# Substitutions in an antibody Fv against a Microvirga transcriptional regulator

The target is a helix-turn-helix transcriptional regulator from Microvirga.

Target sequence: MMLTHQKLWQAIDTVAENCSLTASGLARKCGLDATTFNASKRISPDGRERWPSTETLSKVLEVAGMDLVAFGELVNSLPENPKPQPQKRRREIVQEAAKA

Starting Fv, with the heavy chain (HC) and light chain (LC) each numbered sequentially: VH: EVQLQESGPSLVKPSQTLSLTCSVTGDLIKFRRWSWIRKFPGNKLEYMGYILNPSSIYYHPSLKSRISITRDTSKNQYYLQLNSVTTEDTATYYCARGLLAYWGQGTSVTVSS VL: DIVLTQSPATLSVTPGDSVSLSCRASQSVDEGLHWYQQKSHESPRLLIKYANTLESGIPSRFSGSGSGTDFTLSINSVETEDFGMYFCQQTYTDSSTFGGGTKLEIK

The predicted pose of the binder on its target:
């Protein structure tokens, strides 16, 4: 099973939930800016996936009291949701709007 | 789809031990927090405790001397044991996941002679 | 224990009315306050998590506000399916607690 952007962030959200924390609460416990784990920081405006650094992940695991094996098992346990349909390209959006 | 199902006796005599099982499908119990909650007659809810793993278990202080929450990850089940019950333990018992977004249907337990 | 006081105990309304339910904590619970609905013979249903975040699948007529000690659940234009019990819960401490509930009933 492959580590994916979706599964990584789902695993981080699971860790936060298990600690009774919001995404911002977990970020603060990790000594990070409160917005570090916000959904808006997970995908850039141009659609690029944003991954946490390995240093950031290490801090999350420390707060959670998890080793890497346990985290890997968590990631592998998460369902792979159907990918959202890719956002239409700018050209395609303009074309659809013009059809009206 | 995550589903939780409580099972156990509907009637327990005073001074005995109440034992309930929560069976979980659609998720692995190993990696999440699992709770027991009960609702008394009169619509009062009480959070009884949770298990995350054998080293991370919480019990409500009022129950601490007589409650035990355990799990069996190979069966994907977790358990409630409540010792020395009285009629005041008559309630509907629920199992629930994490932030309590997923609940079992509840099981009614009456403590009576 | 953190005591959560819900008011009013009973709220009688006509479908289409907009209502607000109050939950007050005996000490700050930050954002760690959640709202549930429970209809007769059903399990509780999570509506709002962390004070103001709508749970997936919950109608947008439900909303939550507040932080610290004072929290409000709002229902914009009550529908007949909304009648039942409403509970708040704090998870700020491991000694999680529930409020006493508000009954929303048809007038």
């Amino acid at each position: 099973m492959m580590l994916t952007h979706q599964k990584l962030w789902q695993a981080i959200d699971t860790v936060a939930e298990n600690c009774s924390l919001t995404a911002s609460g977990l970020a603060r416990k990790c000594g990070l800016d409160a917005t570090t784990f916000n959904a808006s920081k997970r995908i850039s405006p141009d659609g690029r996936e944003r991954w946490p650094s390995t240093e950031t992940l290490s801090k999350v695991l420390e707060v959670a009291g998890m080793d890497l094996v346990a985290f890997g098992e968590l990631v592998n346990s998460l369902p792979e949701n159907p990918k959202p349909q890719p956002q239409k390209r700018r050209r395609e959006i303009v074309q659809e709007a013009a059809k009206a | 789809e995550v589903q939780l199902q409580e099972s156990g006796p509907s009637l327990v005599k005073p001074s005995q031990t109440l034992s309930l099982t929560c069976s979980v499908t659609g998720d692995l119990i190993k990696f999440r927090r699992w709770s027991w909650i009960r609702k008394f007659p009169g619509n009062k809810l009480e959070y009884m405790g949770y298990i995350l793993n054998p080293s991370s278990i919480y019990y409500h202080p009022s129950l601490k001397s007589r409650i035990s929450i355990t799990r069996d990850t190979s069966k994907n089940q977790y358990y409630l044991q409540l010792n020395s019950v009285t009629t005041e333990d008559t309630a509907t018992y629920y199992c629930a996941r994490g932030l309590l977004a997923y609940w079992g249907q509840g099981t009614s337990v009456t403590v009576s002679s | 224990d953190i005591v959560l006081t819900q008011s009013p105990a009973t709220l009688s309304v006509t479908p289409g009315d907009s209502v607000s339910l109050s939950c007050r904590a005996s000490q700050s619970v930050d954002e760690g306050l959640h709202w549930y609905q429970q209809k007769s013979h059903e399990s509780p249903r999570l509506l709002i998590k962390y004070a103001n975040t709508l749970e997936s699948g919950i109608p947008s007529r439900f909303s939550g506000s507040g932080s610290g000690t004072d929290f409000t659940l709002s229902i914009n234009s009550v529908e007949t399916e909304d009648f039942g019990m409403y509970f708040c819960q704090q998870t700020y401490t491991d000694s999680s607690t529930f409020g006493g509930g508000t009954k929303l009933e048809i007038k």

All structures and outcomes described here are computed predictions, and none comes from an experiment.

## LC Y50L

The first variant puts leucine in place of LC Tyr50, a CDR-L2 residue that rests against the target's loop residues Leu21 and Thr22. Predicted binding is reduced, so the starting design is kept. Leucine reaches Thr22 but no longer Leu21, suggesting that it covers this loop less fully than the broad aromatic ring does.

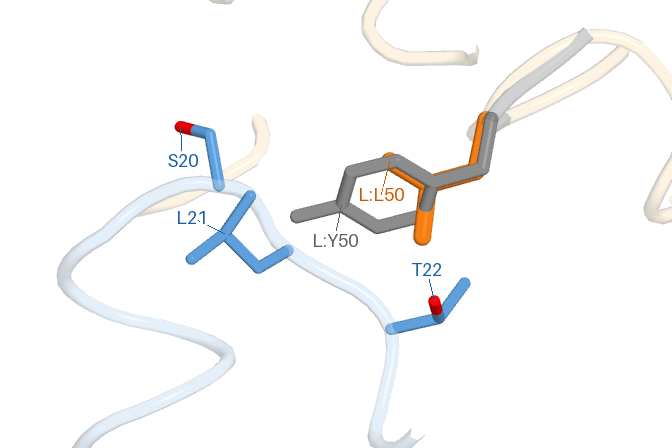
LC Y50L near target Ser20, Leu21 and Thr22, with the old binder laid onto the new pose, the old side chain gray, the new one orange and target residues blue. These views use one predicted model apiece and draw its polar contacts as dashes; the text counts only contacts that most of the models share.

## HC F31M

In CDR-H1, HC Phe31 lies against the target's helical residues Glu73, Leu74 and Ser77, while its backbone hydrogen-bonds to target Asn18. With methionine here, computed binding goes down sharply, and phenylalanine stays. The variant cannot be placed reliably on the target, so its contacts offer no explanation. A flexible chain may be a poor replacement for a rigid ring.

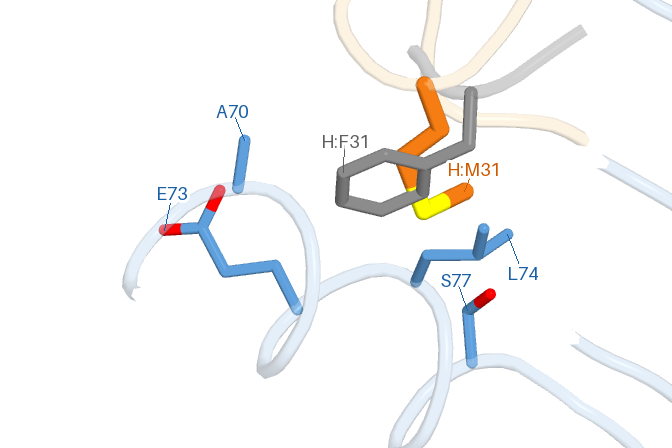
HC F31M with target Ala70, Glu73, Leu74 and Ser77.

## HC F31L

Leucine next replaces the same ring beside target Glu73, Leu74 and Ser77. This substitution is predicted to impair binding and is dropped. The backbone bond to target Asn18 survives, as does packing with Glu73 and Leu74, and HC Arg33 gains a contact with Asn18. The Ser77 contact disappears, however, so leucine probably supplies hydrophobic character without enough reach.

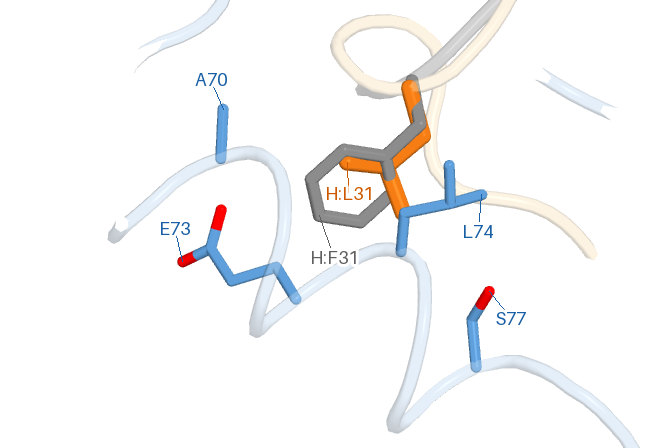
HC F31L beside target Ala70, Glu73, Leu74 and Ser77.

## HC R33K

HC Arg33 in CDR-H1 makes two hydrogen bonds with target Asn18, one through its own backbone and one to the target's, and another with target Ser20. Changing it to lysine is expected to enhance affinity, and this variant becomes the best design so far. Lysine preserves these bonds and the positive charge while also packing against Asn18. Its slimmer tip may fit the site more easily than the wide guanidinium group.

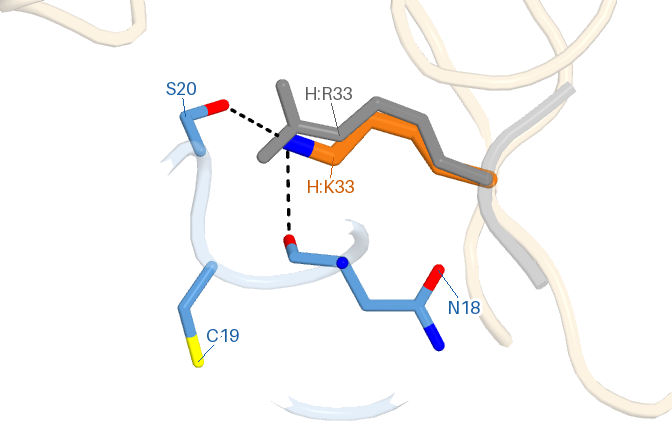
HC R33K with target Asn18, Cys19 and Ser20.

## HC R32Y

The neighboring HC Arg32, which contacts target Thr14 and forms a salt bridge with target Glu17, becomes tyrosine. The modelled interaction gets weaker, so arginine is retained. Tyrosine still meets Thr14, but a neutral side chain cannot form the salt bridge, and that loss is the likely cost.

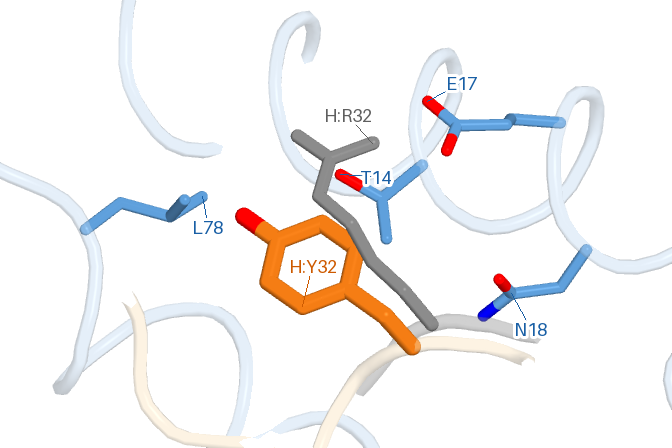
HC R32Y near target Thr14, Glu17, Asn18 and Leu78, with the old binder laid onto the new pose.

## HC L52N

HC Leu52 in CDR-H2 leans on target Asn18, and this variant exchanges it for asparagine. Predicted binding is improved, and the substitution is carried forward with HC R33K. The new amide hydrogen-bonds to the backbone of Asn18, and nearby HC Pro54 gains packing against target Met66. A polar group of similar size seems to suit this spot because it can pair with a backbone group that leucine cannot.

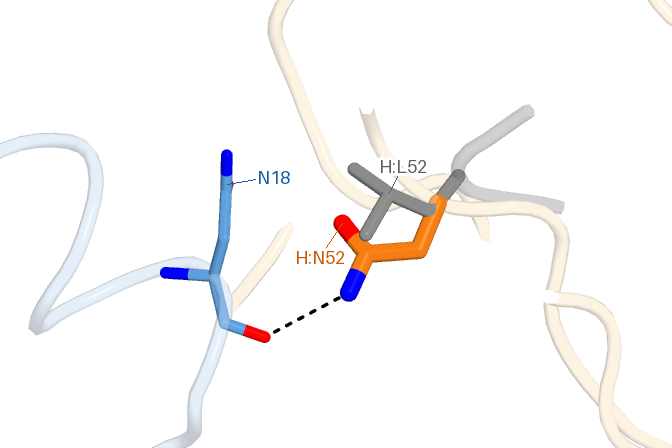
HC L52N next to target Asn18.

## HC R32H and HC K33L

Two CDR-H1 residues change together. Histidine replaces HC Arg32, the partner of target Thr14 and Glu17, and leucine replaces HC Lys33, the partner of target Asn18 and Ser20. Computed binding falls far below that of the best design so far, and neither is kept. No dependable model of the complex emerges. Removing two positive, hydrogen-bonding side chains is a plausible cause, but their separate effects are unknown.

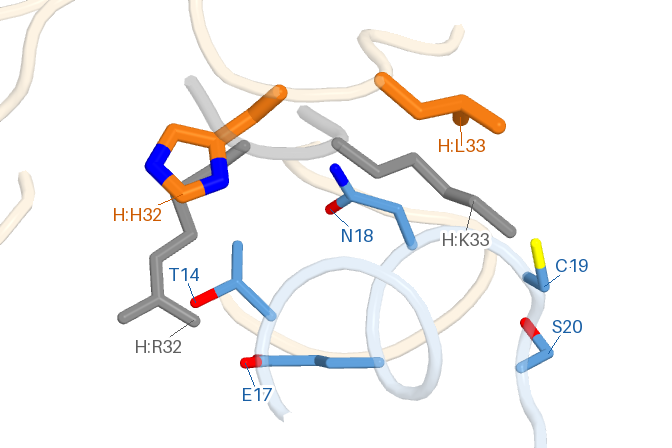
HC R32H and HC K33L with target Thr14, Glu17, Asn18, Cys19 and Ser20.

## HC L99S and LC T91L

In the best design so far, HC Leu99 in CDR-H3 only grazes target Glu17, and LC Thr91 in CDR-L3 only grazes target Ser20. They become serine and leucine, respectively. Predicted binding is essentially unchanged, and the pair is not adopted. HC Ser99 contacts Glu17 and hydrogen-bonds to it, while LC Leu91 remains at the fringe of Ser20. The new bond may merely repay the cost of displacing water, or the two substitutions may offset each other.

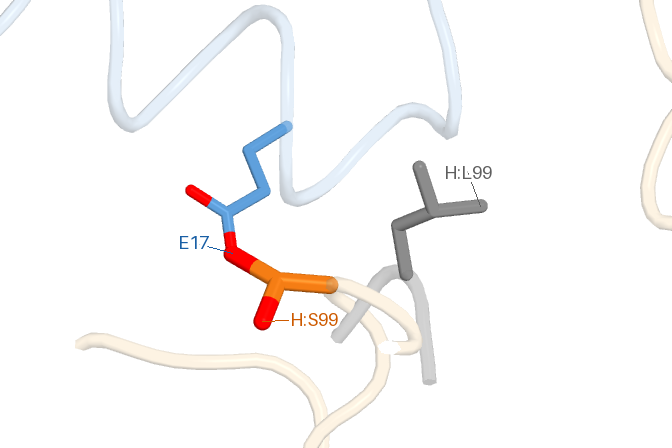
HC L99S beside target Glu17.

## HC P54N

Asparagine takes the place of HC Pro54, whose ring in CDR-H2 sits against target Met66 and Ala70. The modelled interaction gets much weaker, and proline stays. Asparagine loses both contacts and just brushes target Ala64. A salt bridge between LC Asp30 and target Arg28 also disappears. Proline probably provides both a nonpolar surface and a loop shape that helps seat the whole Fv.

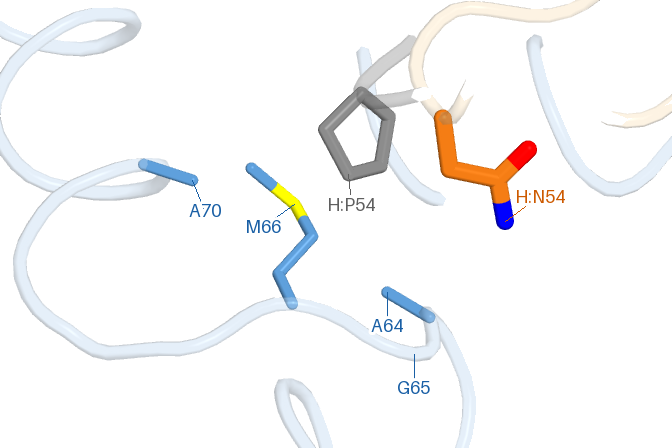
HC P54N with target Ala64, Gly65, Met66 and Ala70.

## HC I29V and LC A51I

Neither HC Ile29 in CDR-H1 nor LC Ala51 in CDR-L2 touches the target consistently. This variant shortens the first to valine and enlarges the second to isoleucine. Computed binding goes up, and both join the best design so far. The new residues also lack lasting target contacts, so direct interactions do not explain the gain. Either might adjust a loop that carries binding residues, but neither can be credited alone.

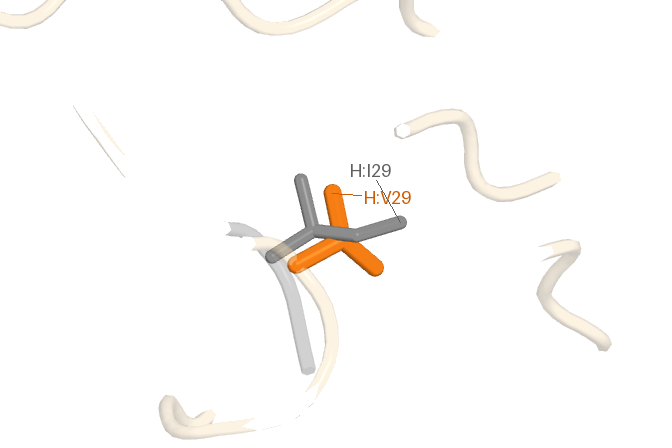
HC I29V, with no target residue close enough to be drawn.

## HC P54D

HC Pro54, still against target Met66 and Ala70, now becomes aspartate. This is expected to reduce affinity greatly, and the variant is set aside. Aspartate holds no stable contact with the target, and the bridge from LC Asp30 to target Arg28 is again lost. Since neutral asparagine behaves similarly, the missing proline ring is a likelier explanation than the added charge alone.

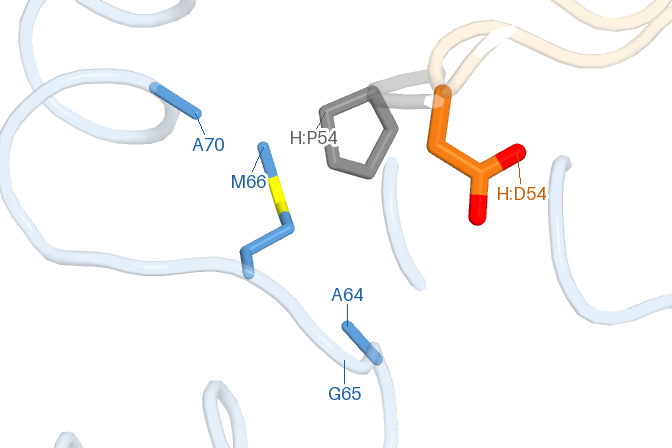
HC P54D near target Ala64, Gly65, Met66 and Ala70.

## LC Y50K

By this stage LC Tyr50 spans target Ser20, Leu21 and Thr22 and hydrogen-bonds to the Leu21 backbone. Substituting lysine is predicted to impair binding severely, so tyrosine remains. Lysine keeps only the Thr22 contact and brings its positive charge close to target Arg28. LC Asp30 loses its salt bridge to Arg28, and LC Glu31 loses its hydrogen bond and packing with Thr22. Charge repulsion probably compounds the loss of coverage seen with leucine.

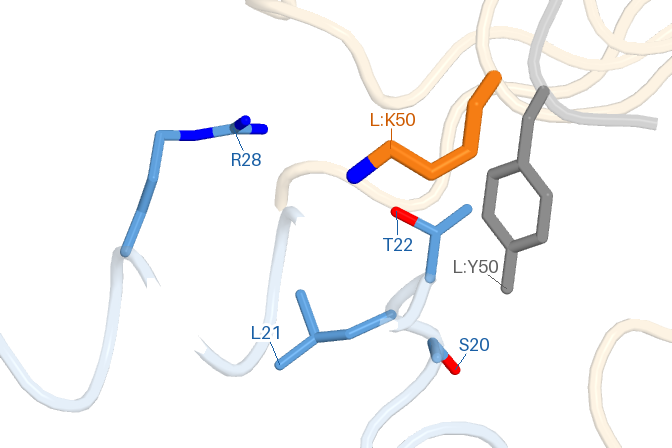
LC Y50K with target Ser20, Leu21, Thr22 and Arg28.

## HC N52L

This variant returns HC Asn52, which hydrogen-bonds to the backbone of target Asn18, to the original leucine. Predicted binding is reduced, and asparagine is kept. Leucine rests on Asn18 again, and HC Lys33 regains a bond to that residue's backbone. However, HC Pro54 leaves target Met66 and Ala70, and LC Asp30 parts from target Arg28. Together with the forward substitution, this suggests that HC Asn52 helps position contacts beyond its own.

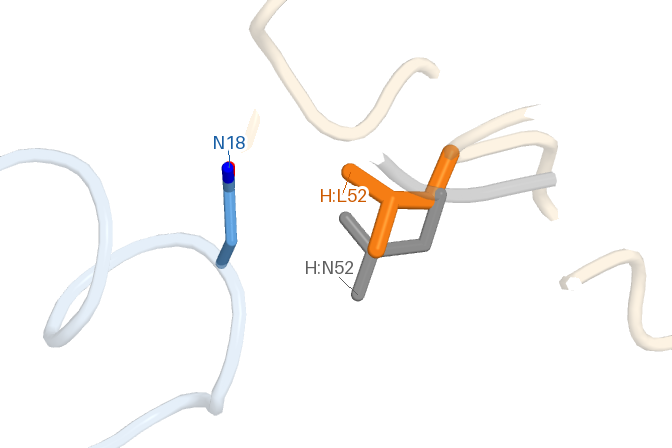
HC N52L next to target Asn18.

## HC K33I and LC Y50H

Isoleucine replaces HC Lys33, which engages target Asn18 and Ser20, while histidine replaces LC Tyr50 along target Ser20, Leu21 and Thr22. Computed binding drops steeply, and both substitutions are discarded. HC Ile33 keeps the Asn18 contacts but loses the hydrogen bond to Ser20. LC His50 still meets Leu21 and Thr22, without the Ser20 contact or the bond to the Leu21 backbone. HC Leu99 gains packing with Ser20, which apparently cannot make up for these losses. The share due to each substitution is unresolved.

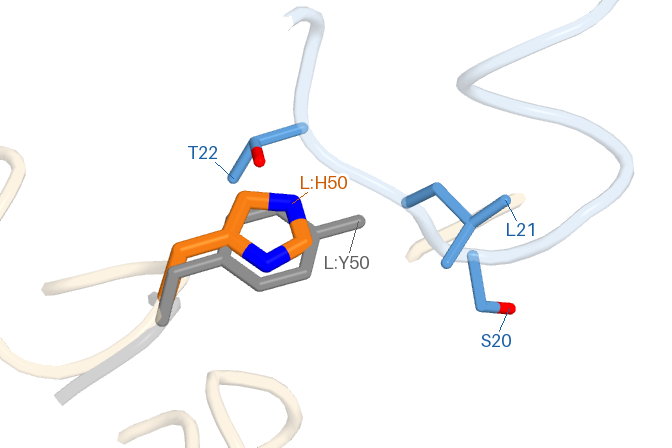
LC Y50H beside target Ser20, Leu21 and Thr22.

## HC F31S

Serine is substituted for HC Phe31, removing the ring that covers target Glu73, Leu74 and Ser77. The modelled interaction becomes far weaker, and phenylalanine is retained. Serine keeps the backbone bond to target Asn18, touches Leu74 and hydrogen-bonds to Ser77, which HC Leu28 now also contacts. Packing with Glu73 is gone. As with methionine and leucine, the likely deficit is a broad, rigid face against the helix.

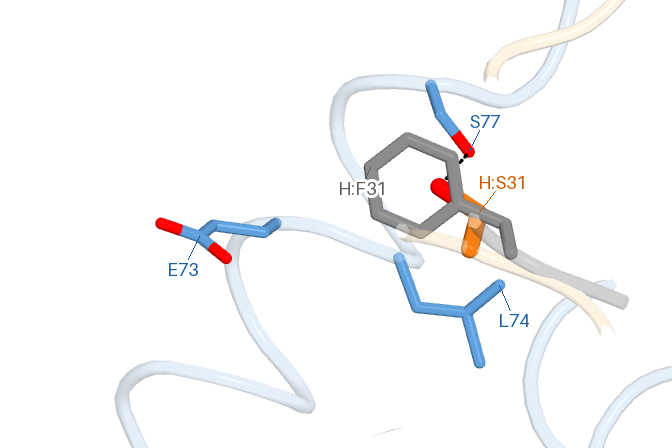
HC F31S with target Glu73, Leu74 and Ser77.

## HC G98A

HC Gly98 in CDR-H3 makes only glancing contact with target Glu17, and changing it to alanine adds a methyl group. Predicted binding stays about the same, so glycine is left in place. Alanine has no persistent contact with the target, which suggests that the methyl is tolerated but has little to contribute.

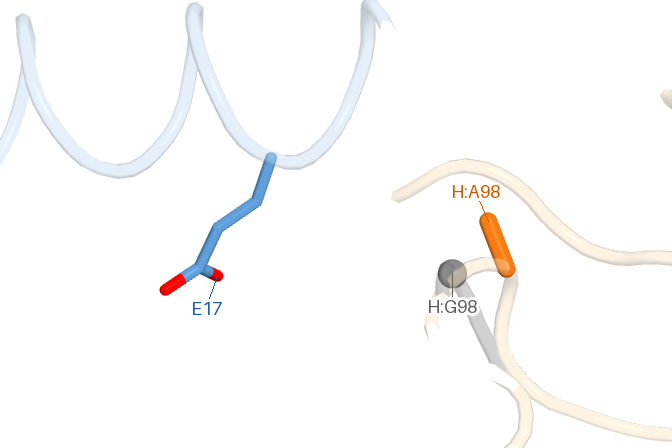
HC G98A near target Glu17.

## The design with HC I29V, HC R33K, HC L52N and LC A51I

The best design overall carries these four substitutions, and its predicted binding is greatly improved over that of the starting Fv.

Final sequence: VH: EVQLQESGPSLVKPSQTLSLTCSVTGDLVKFRKWSWIRKFPGNKLEYMGYINNPSSIYYHPSLKSRISITRDTSKNQYYLQLNSVTTEDTATYYCARGLLAYWGQGTSVTVSS VL: DIVLTQSPATLSVTPGDSVSLSCRASQSVDEGLHWYQQKSHESPRLLIKYINTLESGIPSRFSGSGSGTDFTLSINSVETEDFGMYFCQQTYTDSSTFGGGTKLEIK

Its complex is modelled with confidence. The heavy chain engages the target's helical residues around Asn18 and Glu73, while the light chain covers the target loop from Ser20 to Thr22 and reaches Arg28.

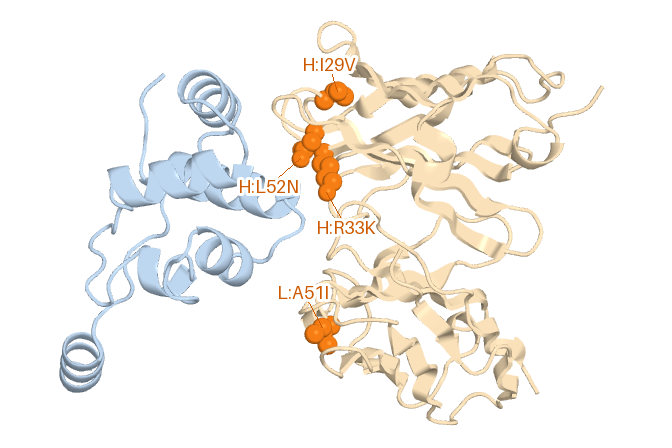
The whole final complex, with the target pale blue, the binder pale orange and side chains that differ from the start shown as orange spheres.

## What this target wants from a binder

The predictions favor rings at three positions. Phenylalanine at HC 31 covers target Glu73, Leu74 and Ser77, tyrosine at LC 50 covers target Ser20 to Thr22 and bonds to the backbone there, and proline at HC 54 meets target Met66 and Ala70. Around target Asn18 and Ser20 they favor hydrogen-bonding side chains, with lysine preferred to arginine at HC 33 and asparagine to leucine at HC 52.

The favored design also complements the target's charges. HC Arg32 and HC Arg97 pair with target Glu17, HC Lys30 with target Glu73, and LC Asp30 and LC Glu31 with target Arg28, although only HC Arg32 among these is tested by substitution. HC Val29 and LC Ile51 are favored as a pair, for reasons the contacts do not reveal.

The predictions argue against trading either aromatic ring for a smaller or more flexible side chain, placing asparagine or aspartate at HC 54, removing the positive charge at HC 32, or putting one at LC 50 near target Arg28. An added hydrogen bond does not by itself raise predicted affinity, and it appears most useful when the surrounding packing is preserved or extended.